Nanobody design against a PepSY domain-containing protein from Novosphingobium

Target sequence: MVLALSVGGTAALPARAEAQNGEQGQVRKERRAGNILSSRQIEKIVLPRMSGMQYIGPEYDPAAMAYRLKFIENGKVYYVDVDARTGRIIGQSH

Starting nanobody (both chains are numbered sequentially): QVQLQESGGGLVQAGGSLRLSCAASGNTFRINSMGWYRQAPGKEREFVAAILLNGDTRYADSVKGRFTISRDNAKNTVYLQMNSLKPEDTAVYYCASAFGDYWGQGTQVTVSS

In silico complex, binder last:
Amino acid sequence: MVLALSVGGTAALPARAEAQNGEQGQVRKERRAGNILSSRQIEKIVLPRMSGMQYIGPEYDPAAMAYRLKFIENGKVYYVDVDARTGRIIGQSH
Amino acid sequence: QVQLQESGGGLVQAGGSLRLSCAASGNTFRINSMGWYRQAPGKEREFVAAILLNGDTRYADSVKGRFTISRDNAKNTVYLQMNSLKPEDTAVYYCASAFGDYWGQGTQVTVSS
Repeated sequence: MVLALSVGGTAALPARAEAQNGEQGQVRKERRAGNILSSRQIEKIVLPRMSGMQYIGPEYDPAAMAYRLKFIENGKVYYVDVDARTGRIIGQSH
Repeated sequence: QVQLQESGGGLVQAGGSLRLSCAASGNTFRINSMGWYRQAPGKEREFVAAILLNGDTRYADSVKGRFTISRDNAKNTVYLQMNSLKPEDTAVYYCASAFGDYWGQGTQVTVSS
């Protein structure tokens, strides 16, 4: 197992009460600057292709400028990574 | 599975330069955005630089103008050119893939005054 040390300035904050910081604040800043699509726009592109799985939400990585859309099927987590600027799928768990 | 291995660290005088390399190996699935992070003793790991799949780059404010990240896709390698080094840059430097899926073991950079 690799190092469990995390969070070099990414949005991987452990607990946060406010809607405010980290990942979500970075998304809002970059959307306002016109640099990335919203999570809702990305979901519209990707969710129709993932029918049959339970969608549990997005995660944003500001260093990668990418969304990870997460799904559950039969107790297993699957994900699809999407370029936030273009909506292109750039990786997935399978 | 992807494995990341850093190299190029060492001891350098302030004002000097180093070039770090991060070679990716393992499964042939395309590597997405890559980044460099660093951790000094007693401090939290912090973001340094990232290179996106399309080649665009991002930098922490503390290193802008001094560090340059680049990528050689044919070699599956990401580089960090560090110029005008300061003692504050002393740290273990790690490369990592997006979302923290894969991390290297780190390479020590020590900048003497």

All structures here, and all gains, losses and ties in binding, are computed rather than measured.

1. L52V shortens a CDR2 leucine that rests against target A64 and M65. If tested, it is expected to come out about level with the starting design. The binder shifts, but valine still reaches both residues, which probably explains the tie. The edit is not kept.

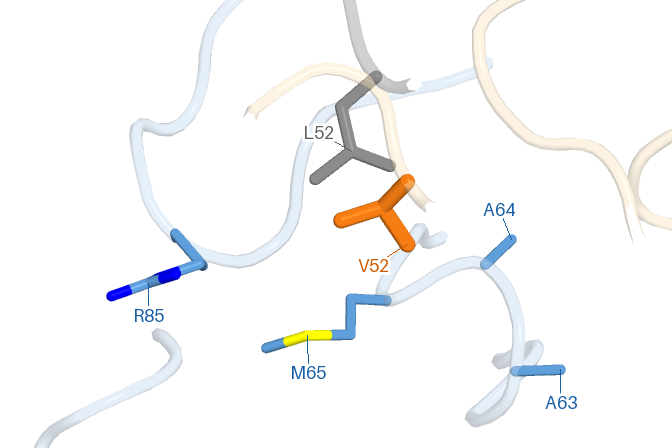
L52V beside target A63, A64, M65 and R85, with the old side chain gray, the new one orange and target residues blue. Here and below, any dashes link polar atoms that lie close in one sampled model; the text counts only contacts that most of the models share.

2. L53K+D56Y changes two CDR2 residues: L53 lies against target I90, and D56 forms a salt bridge with target R85. This binder is predicted to outbind the starting design and becomes the best design so far. In a shifted pose, K53 has no stable partner and Y56 lies against target M65. Aromatic rings pair well with methionine, which may outweigh the lost contacts, but this variant cannot separate the two edits.

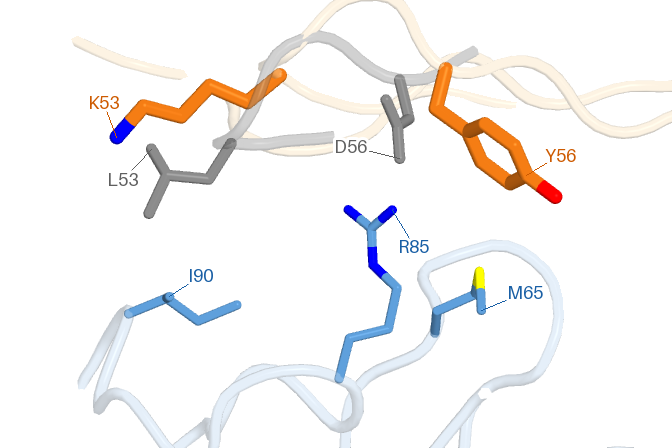
L53K+D56Y with target M65, R85 and I90.

3. N54D puts a negative charge on a CDR2 residue that only grazes target R85. The binder bearing it is modelled to stick better than the best design so far, and the edit is carried forward. The pose adjusts and D54 forms a salt bridge with R85. Aspartate is about the size of asparagine, so charge is the likely source of the gain.

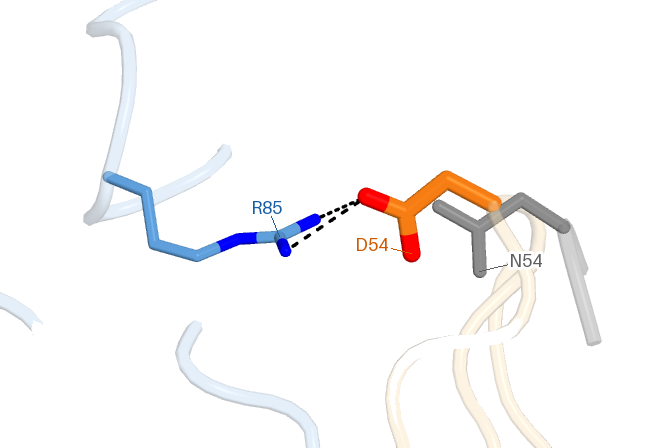
N54D with target R85.

4. F99D replaces a CDR3 phenylalanine that nestles among target E59, D61, A66, Y67, R68 and D81, with a backbone hydrogen bond to D61. The variant is predicted to bind far worse and is dropped. No reliable pose emerges. The edit probably both removes a broad packing surface and brings a negative charge near three acidic target residues.

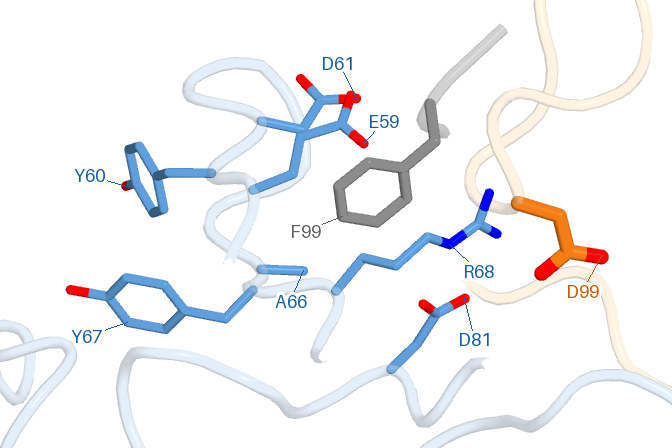
F99D laid onto the earlier design's pose, with target E59, Y60, D61, A66, Y67, R68 and D81.

5. Y56D+T57Y replaces the CDR2 tyrosine on target M65 and its neighbour, which has no lasting target contact. The pair impairs predicted binding and is not kept. The binder moves, D56 regains its salt bridge to target R85, and Y57 finds no stable partner. Losing the ring on M65 is a plausible cause, though either edit could contribute.

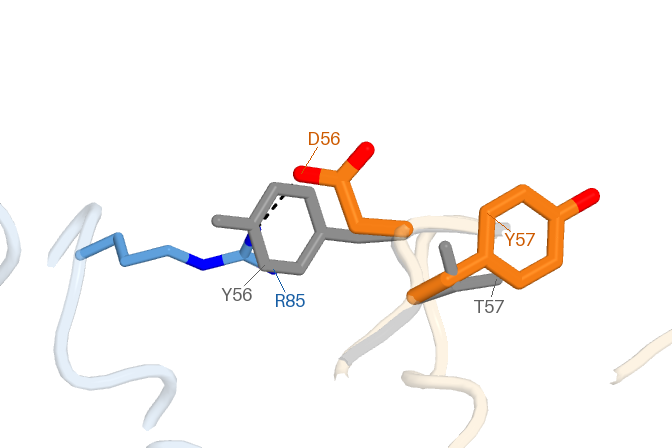
Y56D+T57Y with target R85, the old binder laid onto the new pose.

6. Y56D alone removes the same ring from target M65. Owing to this edit, the modelled complex weakens, so Y56 stays. D56 again pairs with target R85 in a shifted pose. With binder D54 already available to that arginine, a second acid seems to be worth less than the tyrosine's packing.

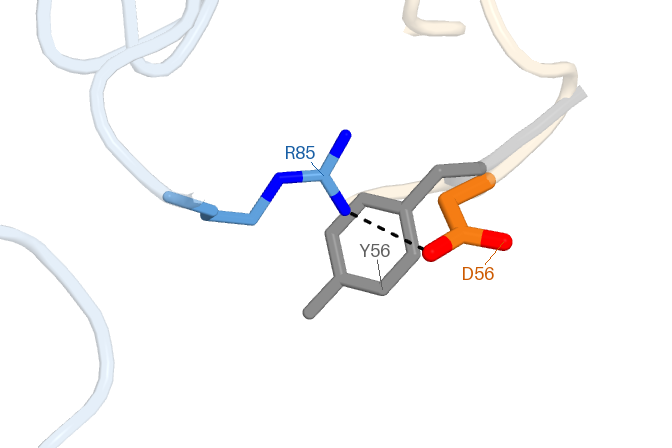
Y56D with target R85, the old binder laid onto the new pose.

7. N32Y enlarges a CDR1 residue that touches target I90. If tested, it is expected to come out ahead of the best design so far, and it is carried forward. Y32 contacts target A66, D81 and I90 and hydrogen-bonds to D81, while the adjusted pose brings binder F99 against target Y60. The gain probably reflects wider packing together with the new polar contact.

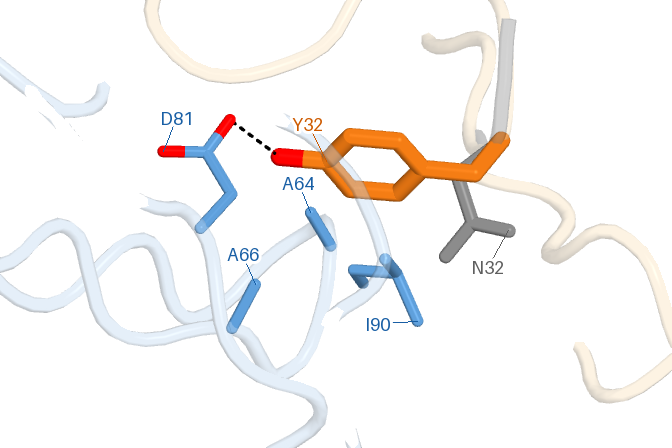
N32Y with target A64, A66, D81 and I90, the old binder laid onto the new pose.

8. R58F replaces a CDR2 arginine that forms a salt bridge with target E30, hydrogen-bonds to the target backbone at P62 and lies along A63 and M65. This binder is predicted to underperform the best design so far by a wide margin and is dropped. The repositioned ring touches target Q26, P62, A63 and M65, but that packing apparently cannot replace the two polar interactions.

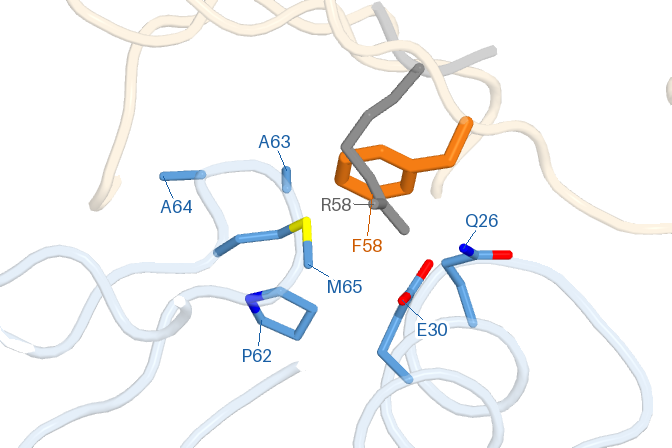
R58F with target Q26, E30, P62, A63, A64 and M65.

9. L52V again trims the leucine on target A64 and M65, now in a design carrying four other edits. The binder is modelled to stick less well than the best design so far, so L52 stays. This time the pose shifts and valine reaches only A64. Losing M65 may be why an edit that was neutral earlier now has a cost.

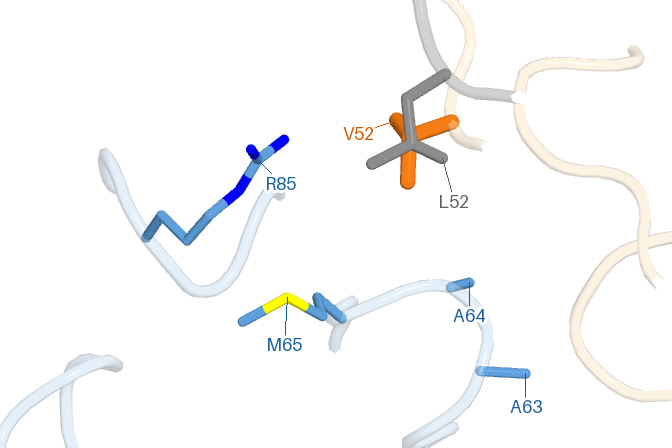
L52V with target A63, A64, M65 and R85.

10. L52T swaps the same leucine on target A64 and M65 for a small polar residue. The variant is predicted to bind worse and is set aside. T52 only brushes target A64 and R85, and as the binder moves, its Y32 loses target A66. Threonine is probably too short and polar for this hydrophobic patch.

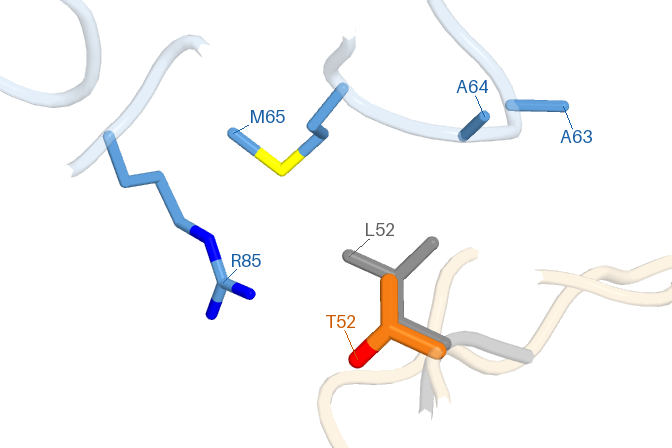
L52T with target A63, A64, M65 and R85.

11. D101W replaces a CDR3 aspartate that forms a salt bridge with target R68 while sitting near the like charge of target D81. The edit severely impairs predicted binding and is dropped. The complex cannot be placed with confidence, so new contacts are unknown. The lost charge pair and the added bulk are both plausible causes.

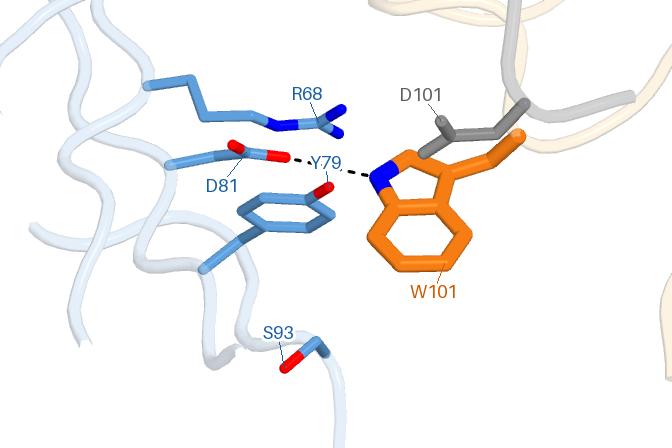
D101W with target R68, Y79, D81 and S93.

12. D101G removes the side chain that pairs with target R68. Owing to this edit, the computed complex weakens greatly, and D101 stays. Glycine holds no stable contact, and in the shifted pose binder Y32 leaves target A66. Since no bulk is added, the missing salt bridge is the likely common cause, though glycine may also loosen the loop.

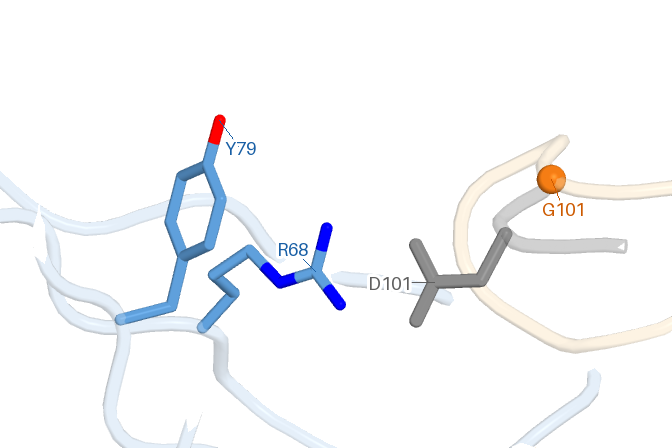
D101G with target R68 and Y79.

13. Y32S shrinks the CDR1 tyrosine that covers target A66, D81 and I90 and hydrogen-bonds to D81. If tested, it is expected to fall behind the best design so far, and it is not kept. The binder shifts and S32 touches only I90. Serine also has a hydroxyl, but apparently lacks the reach to bring it to D81.

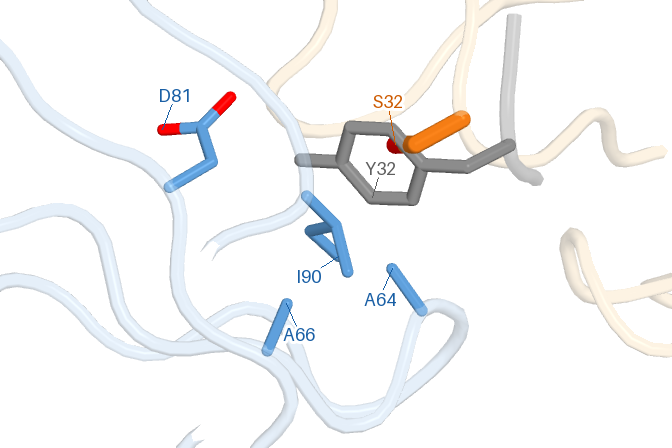
Y32S with target A64, A66, D81 and I90.

14. R30S+F99H changes a CDR1 arginine that skims target Q92 and S93, and the CDR3 ring lodged among target E59 to D61, A66 to R68 and D81. This binder is predicted to fall far short of the best design so far and is dropped. In the new pose S30 has no stable contact, and H99 keeps the backbone hydrogen bond to D61 but touches only D61, A66 and R68. The smaller, more polar ring is the likelier cause, although it is not tested alone.

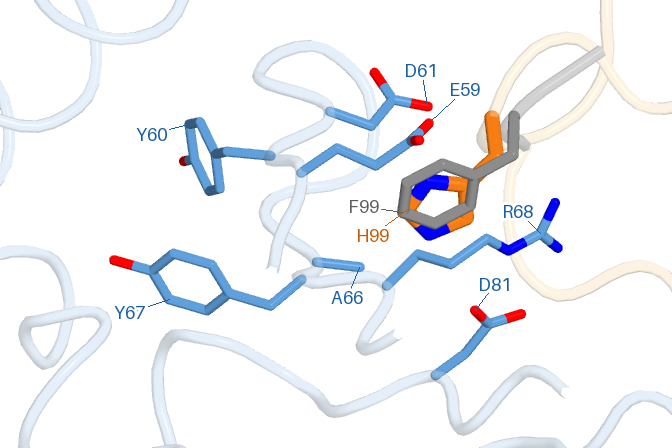
F99H with target E59, Y60, D61, A66, Y67, R68 and D81.

15. R30D+R58K replaces the arginine near target Q92 and S93 and the one engaging target E30, P62, A63 and M65. The binder bearing both is modelled to stick less well, and neither edit is kept. The pose shifts, leaving D30 without a stable partner. K58 retains the P62 backbone hydrogen bond and the packing but misses E30. Positive charge alone may not suffice here, though R30D could share the cost.

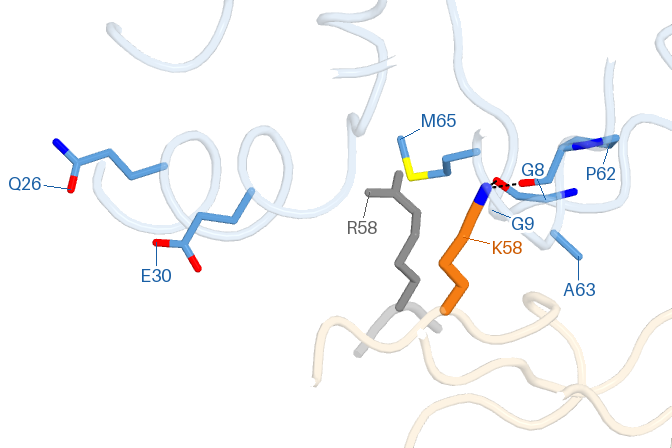
R58K with target G8, G9, Q26, E30, P62, A63 and M65.

16. Y32R puts a positive charge in place of the ring on target A66, D81 and I90. The variant is predicted to bind worse and is set aside. R32 hydrogen-bonds to the I90 backbone and forms no salt bridge with D81. The shift also separates binder D101 from target D81, but any relief of repulsion seems too small to offset the tyrosine's lost contacts.

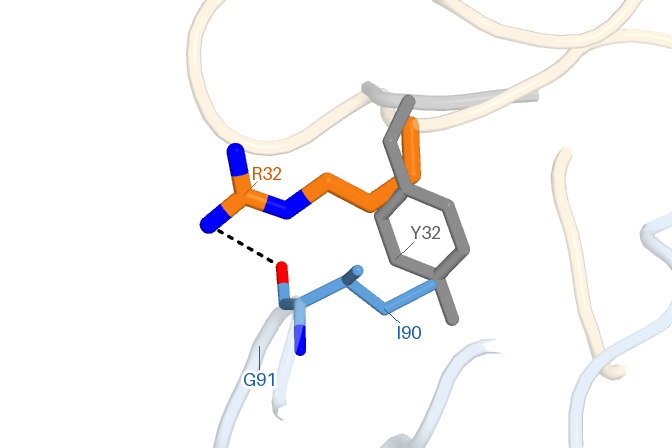
Y32R with target I90 and G91, the old binder laid onto the new pose.

17. A98L enlarges a CDR3 alanine in light contact with target D61 and A64. The edit sharply impairs predicted binding and is dropped. L98 rests on A64, but binder Y32 loses target A66 and both its packing and its hydrogen bond with target D81. The larger side chain probably wedges the binder out of position.

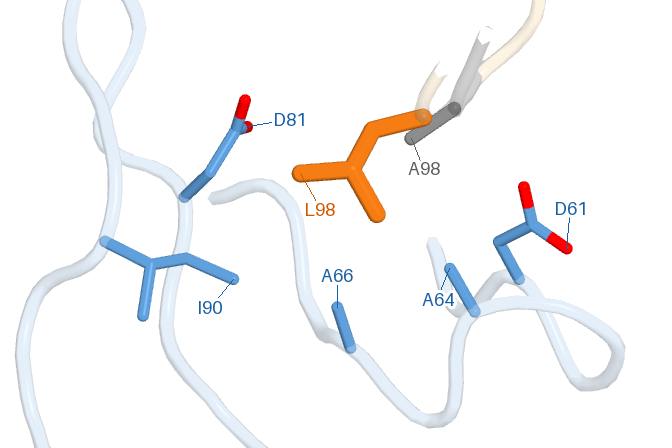
A98L with target D61, A64, A66, D81 and I90.

18. F99L+D101V replaces the CDR3 ring seated around target D61 and A66 to R68, and the aspartate paired with R68. Owing to these edits, the modelled complex becomes much weaker, and neither is kept. There is no dependable pose to explain the result, though it agrees with the earlier losses at both positions.

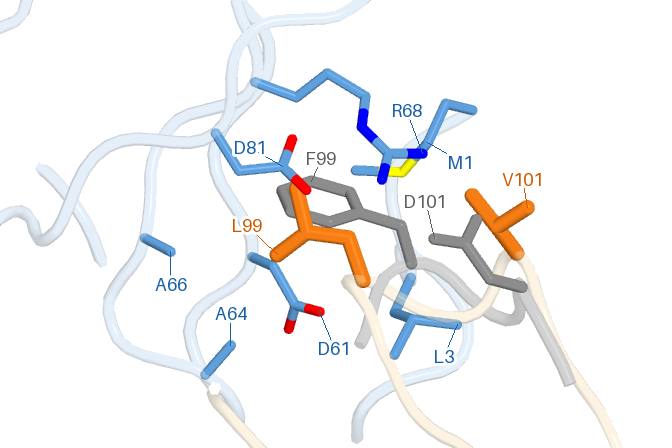
F99L+D101V with target M1, L3, D61, A64, A66, R68 and D81.

19. Y32F+R58W removes the hydroxyl bonded to target D81 and the arginine that engages target E30 and P62. If tested, the pair is expected to trail the best design so far, and it is not kept. In the shifted pose F32 has no stable contact, while W58 touches target Q26, P62, A63 and M65 and hydrogen-bonds to the A63 backbone. The lost links to D81 and E30 may both matter, but their shares cannot be separated.

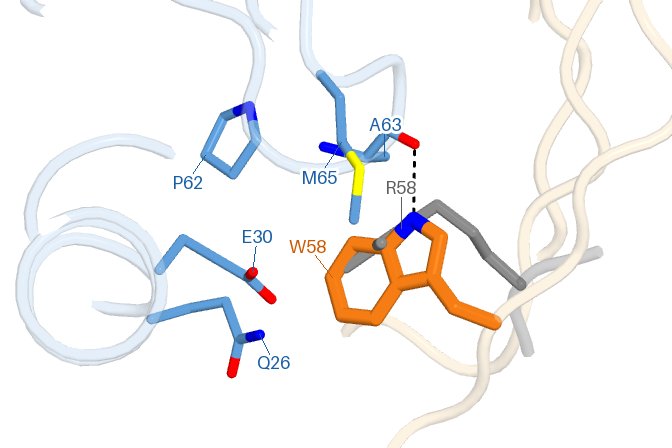
R58W with target Q26, E30, P62, A63 and M65.

The best design overall is variant 7, which carries N32Y+L53K+N54D+D56Y. It is predicted to bind far better than the start, with a confidently modelled interface.

Final sequence: QVQLQESGGGLVQAGGSLRLSCAASGNTFRIYSMGWYRQAPGKEREFVAAILKDGYTRYADSVKGRFTISRDNAKNTVYLQMNSLKPEDTAVYYCASAFGDYWGQGTQVTVSS

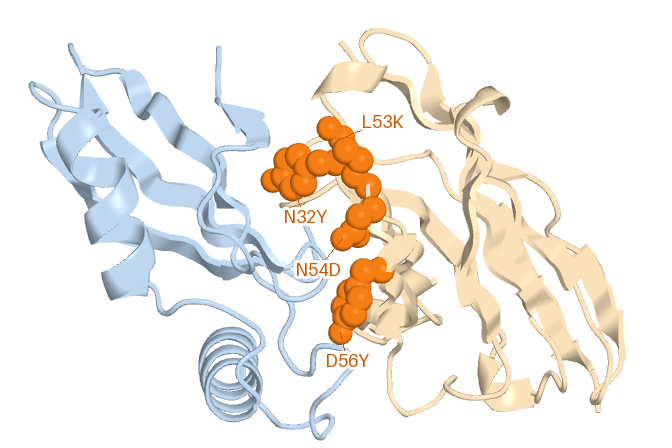
The final complex, with the target pale blue, the binder pale orange and side chains that differ from the start as orange spheres.

For this target, the predictions favor a binder anchored by F99 and D101 in CDR3 and R58 in CDR2. These supply a broad hydrophobic ring, an acid for target R68 and an arginine that reaches both target E30 and the P62 backbone. Tyrosine is preferred at binder position 32, where it packs and hydrogen-bonds to target D81, and aspartate at 54, opposite target R85. The target's nonpolar stretch from A63 to M65 is covered by binder S33, F47, A50, L52 and Y56, with leucine favored at 52 and tyrosine at 56. K53 has no demonstrated benefit of its own.

The predictions argue against adding bulk at binder position 98, shrinking the side chain at 32, 52 or 99, placing a second acid at 56, and giving up the salt bridges at 58 and 101.